Mutating a minibinder against disease resistance RPP8-like protein 2

The target was disease resistance RPP8-like protein 2 from fabids, or possibly one domain of it.

Target sequence: MPELEKLSKLKSLYFFSGSYTGKTMVCSMGGFAQLEVLKFWMLHELEEWIVEEQAMRRLKKLEIRSCKNLKVSTGLKHLKTIRELKVKDMPVEFTKAINEIIPF

Starting minibinder: NPPSVGRYILAAFDDEDVDLSPLEVEAPITSPEGVDAEIDAIRREAAAATDPEDREELLDLVEGLEDFRRLAFERLGARAVAFIPDLVLRNQ

Folding the sequences together gives this model.
């Protein structure tokens, strides 16, 4: 993560099944400064997603799909620039949390 | 050699002159043609799959690659898919 977060020219980032192995993902303060599109697909081990202040400050599109264990999210309120949100096949706890924080 | 199914990290950049060395990528795919070749290989694997769950996962991966290809090359003018080993992103 730290190496990806520093790539100032990174615009779109997709994680597919097996590409992230761990229970917690942290998007660090000021990380992914130019990122506009983020997608999580089938990250089966991921349980918690933490978004720090100023992380992904230009993020416009977020899609999270089939991350069956991802129930806990922290700091989603920091994602104020999102224009398109797609959530599919996710635990109800996550879906409720993100829809309450990121209204369209 | 095809990469392992399910180990794709797809990254698109607004510039073709991107230094990927910090990511330690072993076999990056950096062209639209490379993405198309991966899509074709995965479609062939899905067609040969006998387990419906395996086939569905492979077809979901194809959908993701096709969506990424459209976004990266149609909208951003960006090159390239990077196949990035999970060592970089592992929360160990």
């Amino acid at each position: 993560m730290p190496e990806l977060e520093k790539l100032s020219k990174l615009k779109s980032l997709y994680f597919f099944s097996g590409s992230y192995t761990g229970k917690t993902m942290v998007c660090s303060m000021g990380g992914f400064a130019q990122l506009e599109v983020l997608k999580f697909w089938m990250l089966h081990e991921l349980e918690e997603w933490i978004v720090e202040e100023q992380a992904m400050r230009r993020l416009k599109k977020l899609e999270i799909r089939s991350c069956k264990n991802l129930k806990v999210s922290t700091g989603l309120k920091h994602l104020k620039t999102i224009r398109e949100l797609k959530v599919k096949d996710m635990p109800v706890e996550f879906t409720k949390a993100i829809n309450e924080i990121i209204p369209f | 050699n095809p990469p392992s199914v399910g180990r794709y990290i797809l990254a698109a950049f607004d510039d073709e002159d991107v230094d990927l060395s910090p990511l330690e990528v072993e076999a990056p795919i950096t062209s639209p043609e490379g993405v198309d070749a991966e899509i074709d290989a995965i479609r062939r694997e899905a067609a040969a799959a006998t387990d419906p769950e395996d086939r569905e996962e492979l077809l979901d991966l194809v959908e993701g690659l096709e969506d990424f290809r459209r976004l990266a090359f149609e909208r951003l003018g960006a090159r390239a898919v990077a196949f990035i080993p999970d060592l970089v992103l592992r929360n160990q």

Every structure and every gain or loss of binding below was a computational prediction, and none was checked by measurement.

The first mutant paired Y8W with F68M and was predicted to underperform the starting design, which remained the incumbent. Binder Y8, on the first strand, had lain against target F16 and hydrogen-bonded to its backbone, while binder F68, on the second helix, had touched target Y14. The mutant could not be placed reliably on the target, so neither mutation could be singled out.

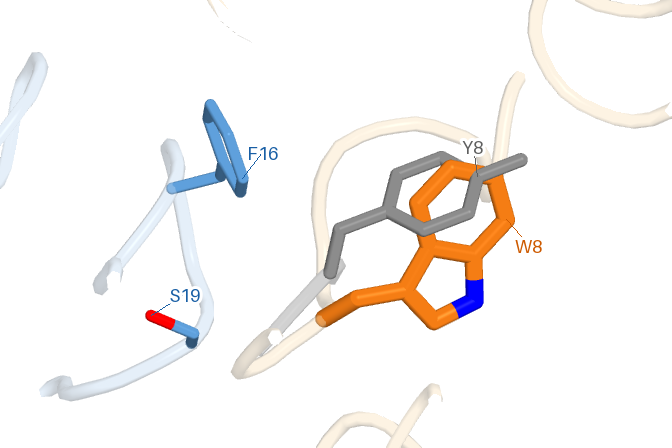
Y8W beside target F16 and S19, with the old side chain gray, the new one orange and target residues blue. Here and below, any dashes link polar atoms that lie close in one sampled model; the text follows the consensus of the predictions, so the two can differ.

Predicted affinity following R7G, E16D and D86F turned out lower, and the mutant was dropped. All three sat in binder loops, and only R7 had grazed the target, at S17, G18 and S19. No trustworthy complex emerged, and such sparse original contacts did not explain why.

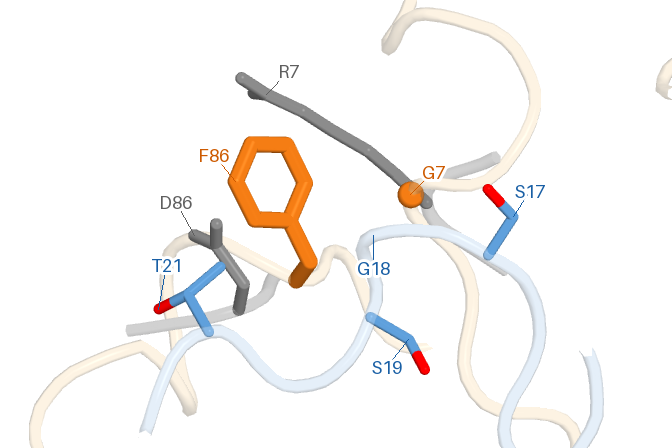
R7G and D86F with target S17, G18, S19 and T21.

In terms of modelled binding, L10S with L71E made the binder superior to the incumbent, which it replaced. Binder S10 kept the backbone hydrogen bond to target Y14 but gave up leucine's packing against Y14 and F16. On the second helix, E71 traded contact with target Y14 for a salt bridge to target K61, while binder Y8 lost its hold on target F16. Either less crowding on the strand or the new charge pair might have helped.

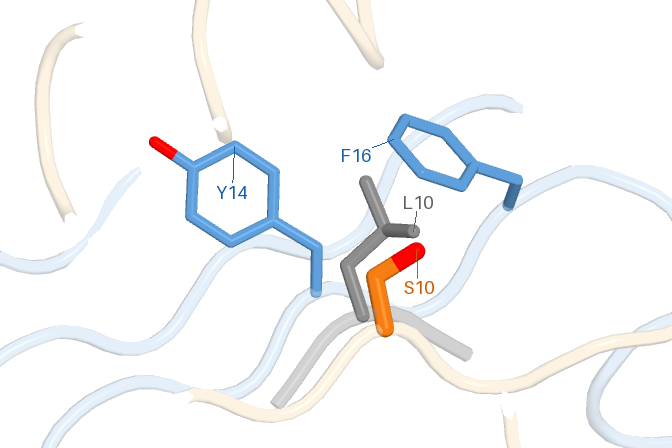
L10S beside target Y14 and F16.

S10A with D60L was a predicted winner for binding, and both mutations were carried forward. The contacts stayed the same: binder position 10 bonded to the backbone of target Y14, and position 60, on the second helix, touched target M42. Plausibly, nonpolar side chains suited these aromatic and methionine neighbors better than a hydroxyl and a carboxylate, which are costly to strip of water.

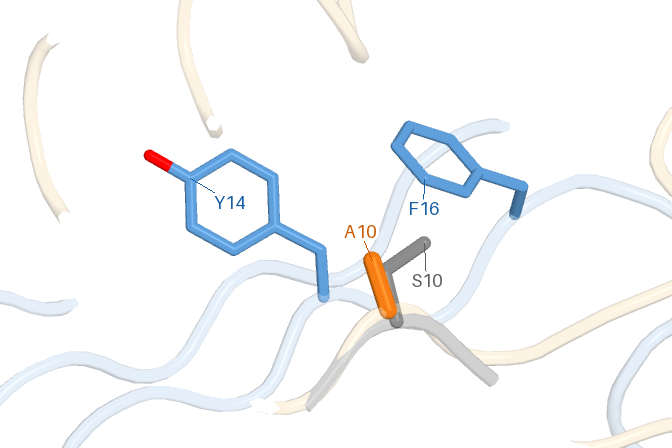
S10A beside target Y14 and F16.

With R7G, A12I and L65I introduced, computed affinity rose, and this mutant became the incumbent. Binder G7 only skimmed the target, I12 kept the strand's backbone bonds to target K11 and S12, and I65 touched target F16 as leucine had. Elsewhere, binder A10 gained packing against target Y14 and binder L60 against target W41, though binder D67 let go of Y14. The benefit may have come from a subtle resettling of the interface.

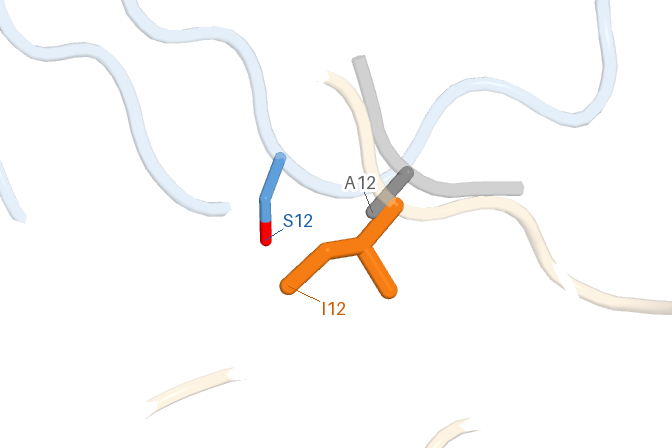
A12I beside target S12.

Swapping in G6P, I84V and D86A gave a weaker binder in the prediction, so the incumbent stayed. Binder P6 gained a backbone hydrogen bond to target S17, while positions 84 and 86 had no lasting contact before or after. In the binder's tail, however, R90 lost target M1 and T21, and N91 lost a hydrogen bond to target Y20. Those losses perhaps outweighed the gains.

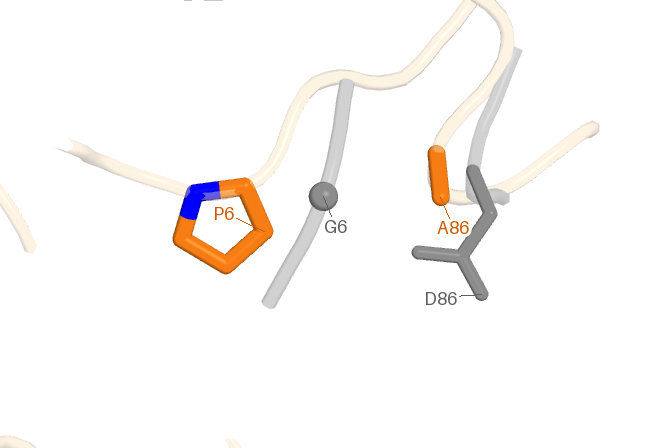
G6P and D86A, with no target residue near enough to draw.

The L89Y and Q92W mutant was predicted to underperform the incumbent. In the tail, Y89 kept the backbone bonds to target S19 and T21 and extended its packing from target F15 to L4 and Y20, while W92 found no stable partner. Binder R90 lost its backbone bond to target M1, suggesting that added bulk in the tail came at a neighbor's expense.

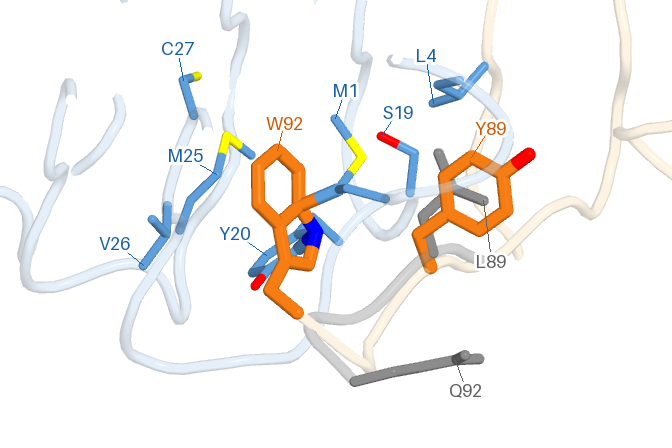
L89Y and Q92W among target residues including M1, L4, S19 and Y20.

Computed affinity following E24R and L89P turned out lower. Binder loop position 24 stayed clear of the target. P89 lost leucine's packing against target F15 and its backbone bonds to S19 and T21, and nearby tail contacts also disappeared. Proline lacks an amide hydrogen and restricts the backbone, which probably made it a poor fit for this pairing.

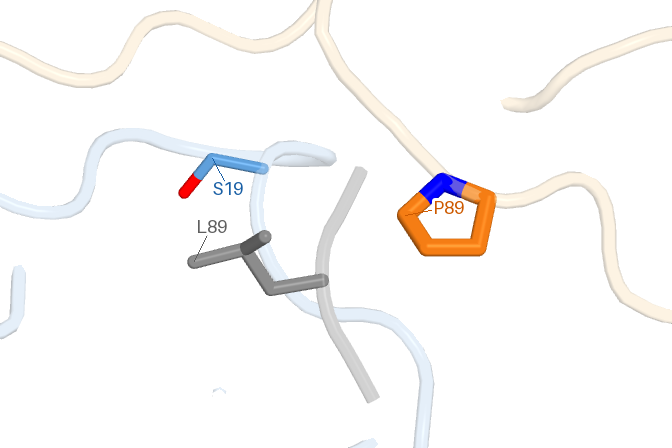
L89P near target S19, with the old binder laid onto the new pose.

For predicted binding, F73E with N91P left the binder inferior to the incumbent. Helix position 73 had no steady contact in either form. Binder N91 had hydrogen-bonded to target Y20 and the backbone of V26, whereas P91 merely rested against target Y20 and G22. Losing these polar links, along with binder R90's contacts, was a plausible cause.

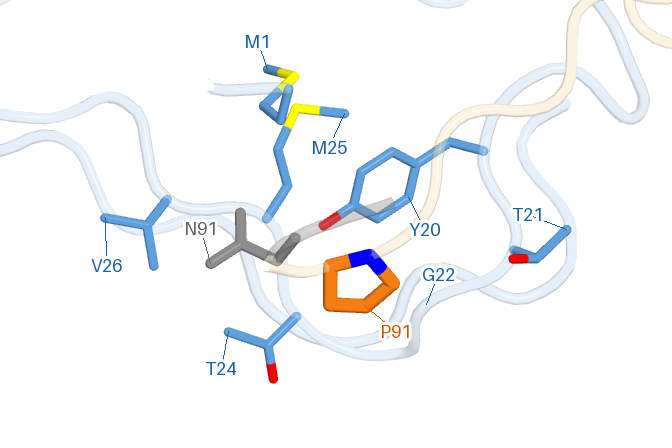
N91P among target residues including Y20, G22 and V26.

S4R with E24R came out about neutral for predicted binding, and the incumbent was retained. Neither binder loop position engaged the target before or after, so the added positive charge had no direct partner. This tolerance also pointed to L89P as the likelier problem in the earlier mutant containing E24R.

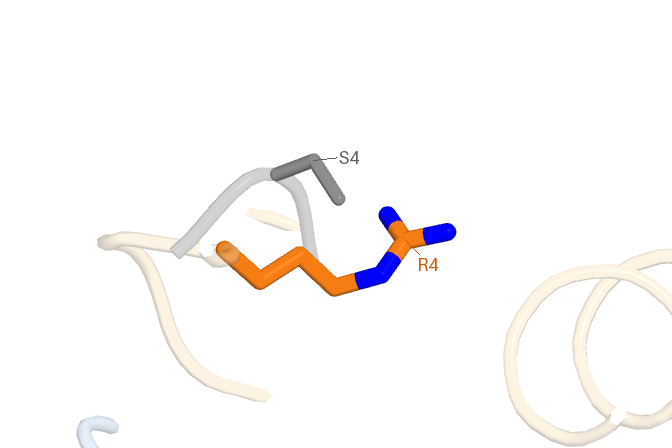
S4R, with no target residue near enough to draw.

With F68L and L89F introduced, modelled affinity fell. Binder L68 touched target F16 as well as Y14. Binder F89 kept its backbone bonds but moved its packing from target F15 to L4, and neighboring R90 lost target T21. As with tyrosine, a ring at position 89 may have unsettled the tail, although removing the ring at 68 could also have mattered.

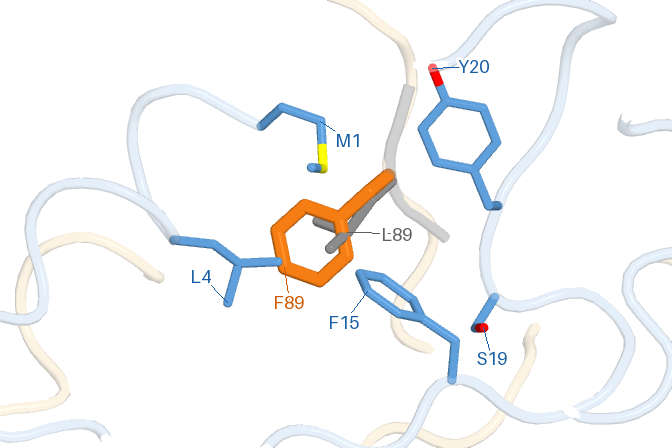
L89F with target M1, L4, F15, S19 and Y20.

Once A10N and R90L were swapped in, predicted binding ended up far weaker. Binder N10 kept its strand pairing and reached target F16, placing a polar amide against aromatic rings. L90 lost arginine's contacts with target M1 and T21, and binder N91 lost its hydrogen bonds to target Y20. Both a crowded strand and a loosened tail were credible explanations.

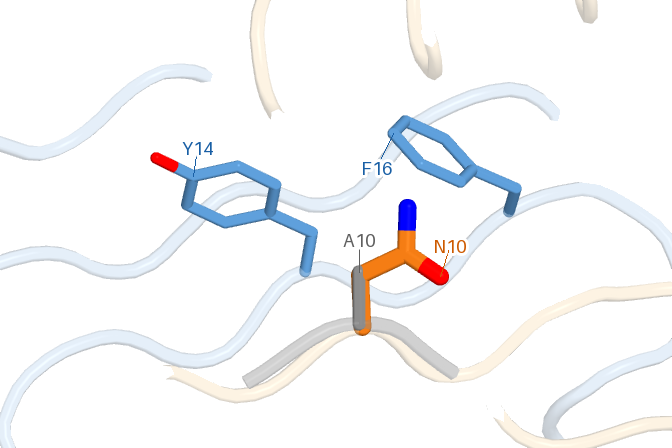
A10N beside target Y14 and F16.

When I12G and V25A were assessed, the binder underperformed the incumbent in the prediction. Binder G12 kept the backbone bonds to target K11 and S12 but had no side chain to lay against S12, and binder A10 lost its packing with target Y14. Loop position 25 remained off the interface. Isoleucine favors strands while glycine makes them flexible, which might account for the decline.

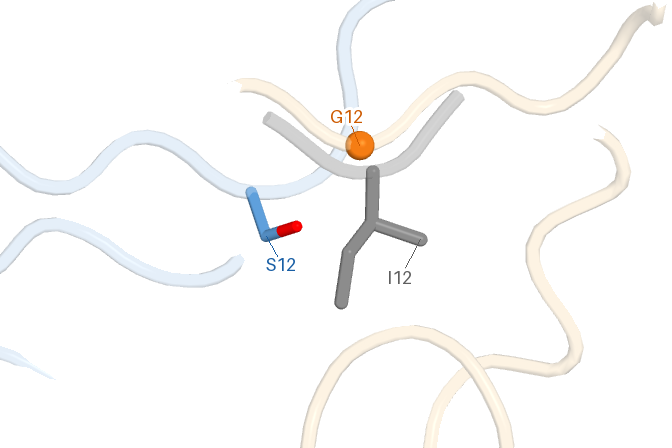
I12G beside target S12.

Affinity following G7R and L60D, both returns to starting residues, was computed to be lower. Binder R7 gained a backbone bond to target S17 and contact with G18. However, binder L60 had spanned target W41, M42 and R65, and aspartate reached only M42. This agreed with the earlier gain involving D60L and suggested that the patch preferred a sizable hydrophobic side chain.

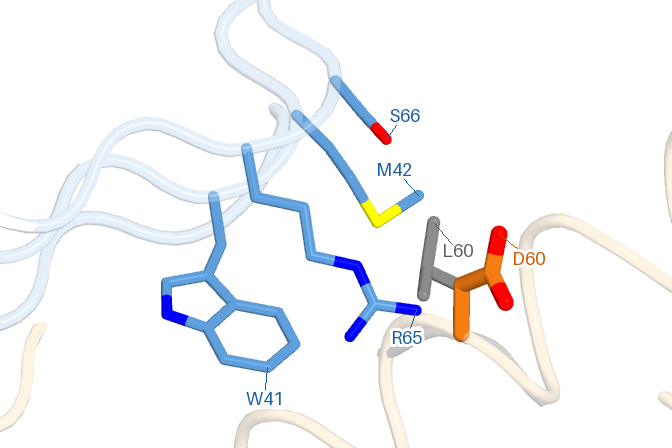
L60D with target W41, M42, R65 and S66.

In terms of expected binding, A10V with L60V made the binder far inferior to the incumbent. Binder V10 added contact with target F16, while the shorter V60 no longer reached target R65. Leucine, asparagine and valine at position 10 had all touched F16, and each belonged to the poorer design in its comparison. The site therefore seemed to prefer a small residue, though it was never mutated alone.

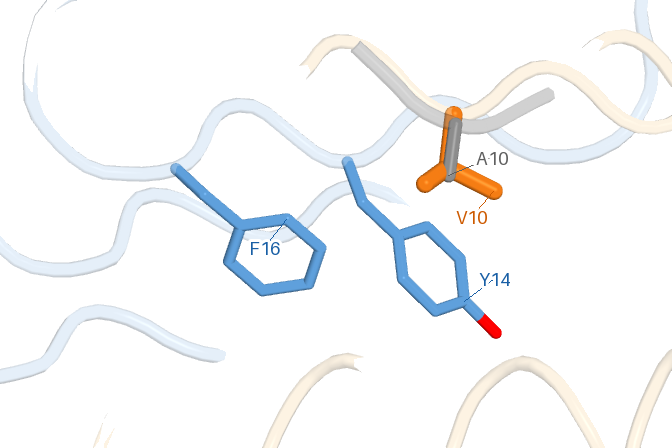
A10V beside target Y14 and F16.

Y8Q with F13E was a heavy loser for predicted binding. Binder Y8 had regained its hold on target F16 in the incumbent, and binder F13 had nestled against target L7, K9 and L10. Neither polar replacement kept a stable contact, the binder shifted, and its A10 lost the backbone bond to target Y14. One or both rings probably helped to hold the strand in place.

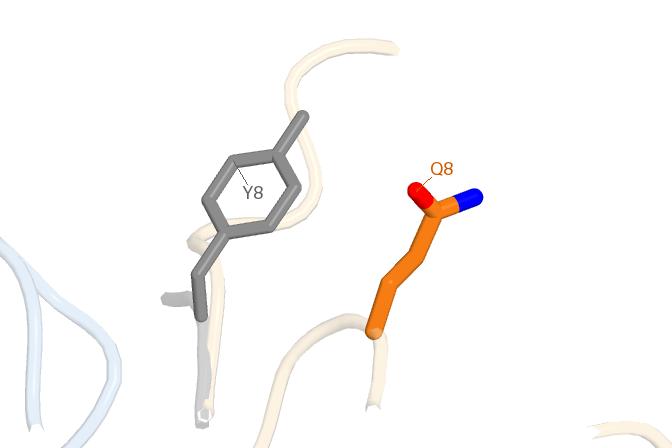
Y8Q, with the old binder laid onto the new pose and no target residue near enough to draw.

With F13Y and V88L introduced, predicted affinity fell sharply. Binder Y13 still touched target K9 and L10 but lost L7, perhaps because its hydroxyl fitted poorly in a largely nonpolar niche. Binder L88 touched target T21 as valine had, yet its neighbors R90 and N91 shed contacts. These modest changes did not fully explain so large a drop.

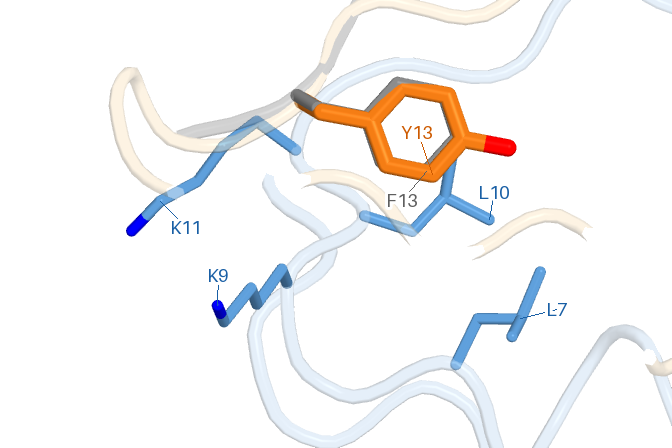
F13Y with target L7, K9, L10 and K11.

Swapping in I9D, L20Y and E57K produced what was modelled as a far weaker binder. Binder I9 had packed against target F15 and S19, binder L20 had brushed target L7, and binder E57 had touched target M42 and hydrogen-bonded to H44. The mutant gave no dependable structure to inspect. A carboxylate facing F15 or the charge reversal beside H44 could have been responsible.

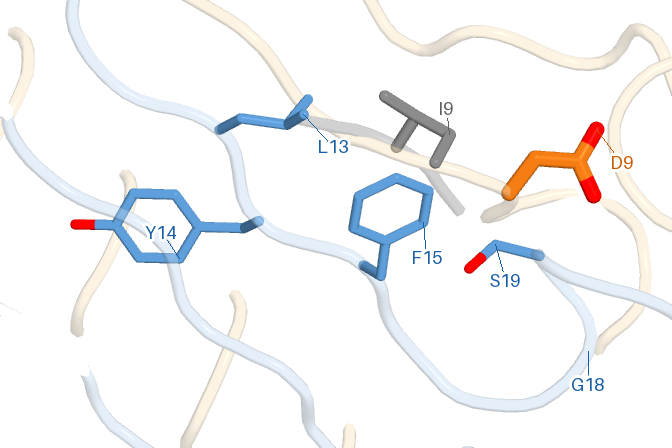
I9D near target residues including F15 and S19, with the mutant laid onto the earlier design's pose.

The mutant carrying F13M, D14N and E71W was predicted to underperform the incumbent by a wide margin. Like tyrosine, M13 missed target L7. Binder N14 kept its backbone bond to target K9 but stopped packing against it, and binder D15 lost its salt bridge to that lysine. Binder E71, no longer paired with target K61 in the incumbent, only grazed target Y14, as did tryptophan. The damage thus seemed likelier to lie around positions 13 and 14.

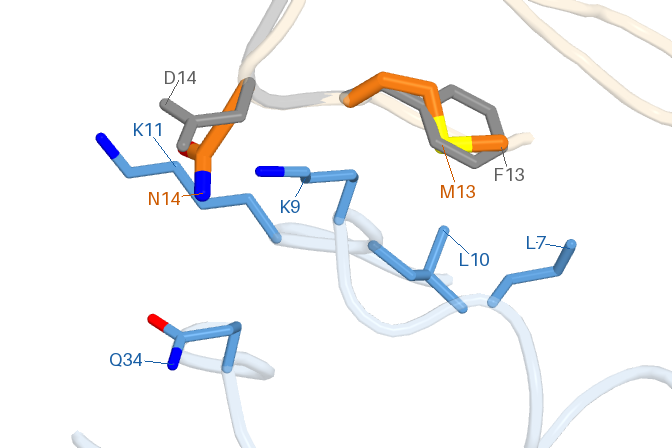
F13M and D14N with target L7, K9, L10, K11 and Q34.

The best design overall was the fifth mutant, which differed from the start by R7G, L10A, A12I, D60L, L65I and L71E. It was predicted to bind far better than the starting design, and its interface was modelled with confidence.

Final minibinder: NPPSVGGYIAAIFDDEDVDLSPLEVEAPITSPEGVDAEIDAIRREAAAATDPEDREELLLLVEGIEDFRREAFERLGARAVAFIPDLVLRNQ

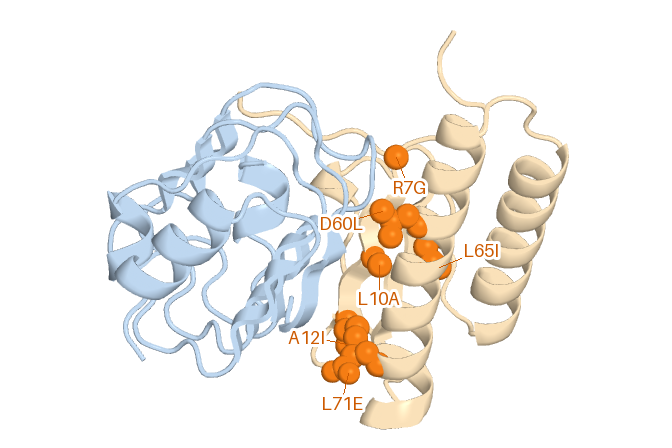
The whole final complex, with the target pale blue, the binder pale orange and side chains that differ from the start as orange spheres.

The predictions favored a binder whose residues 8 to 14 paired backbone to backbone with the target between K9 and F16. Because mutations always came in groups, the preference at each position remained an inference. Along this stretch, the favored side chains were tyrosine at 8 against target F16, isoleucine at 9 against target F15, a small residue such as alanine at 10 beside target Y14, and a strand-forming isoleucine at 12. Phenylalanine at 13 reached target L7 where its replacements did not, and an acidic residue at 15 complemented target K9.

On the binder's second helix, the favored design laid L60 across target W41, M42 and R65, set L61 and I65 against target F16, and placed F68 against target Y14. Acidic residues bordered this packing, with binder E57, E63 and D67 meeting target H44, R65 and K39, respectively. In the tail, the predictions favored keeping V88, L89, R90 and N91, which together engaged target M1, F15, S19 to T21 and V26.

The changes to avoid, on these predictions, were larger residues at binder position 10, glycine at 12, shorter side chains at 60, polar replacements at 8, 9 and 13, aromatic rings at 89, and proline at 89 or 91. An extra contact at the mutated site was a poor guide to predicted binding, since it often came with the loss of established contacts elsewhere.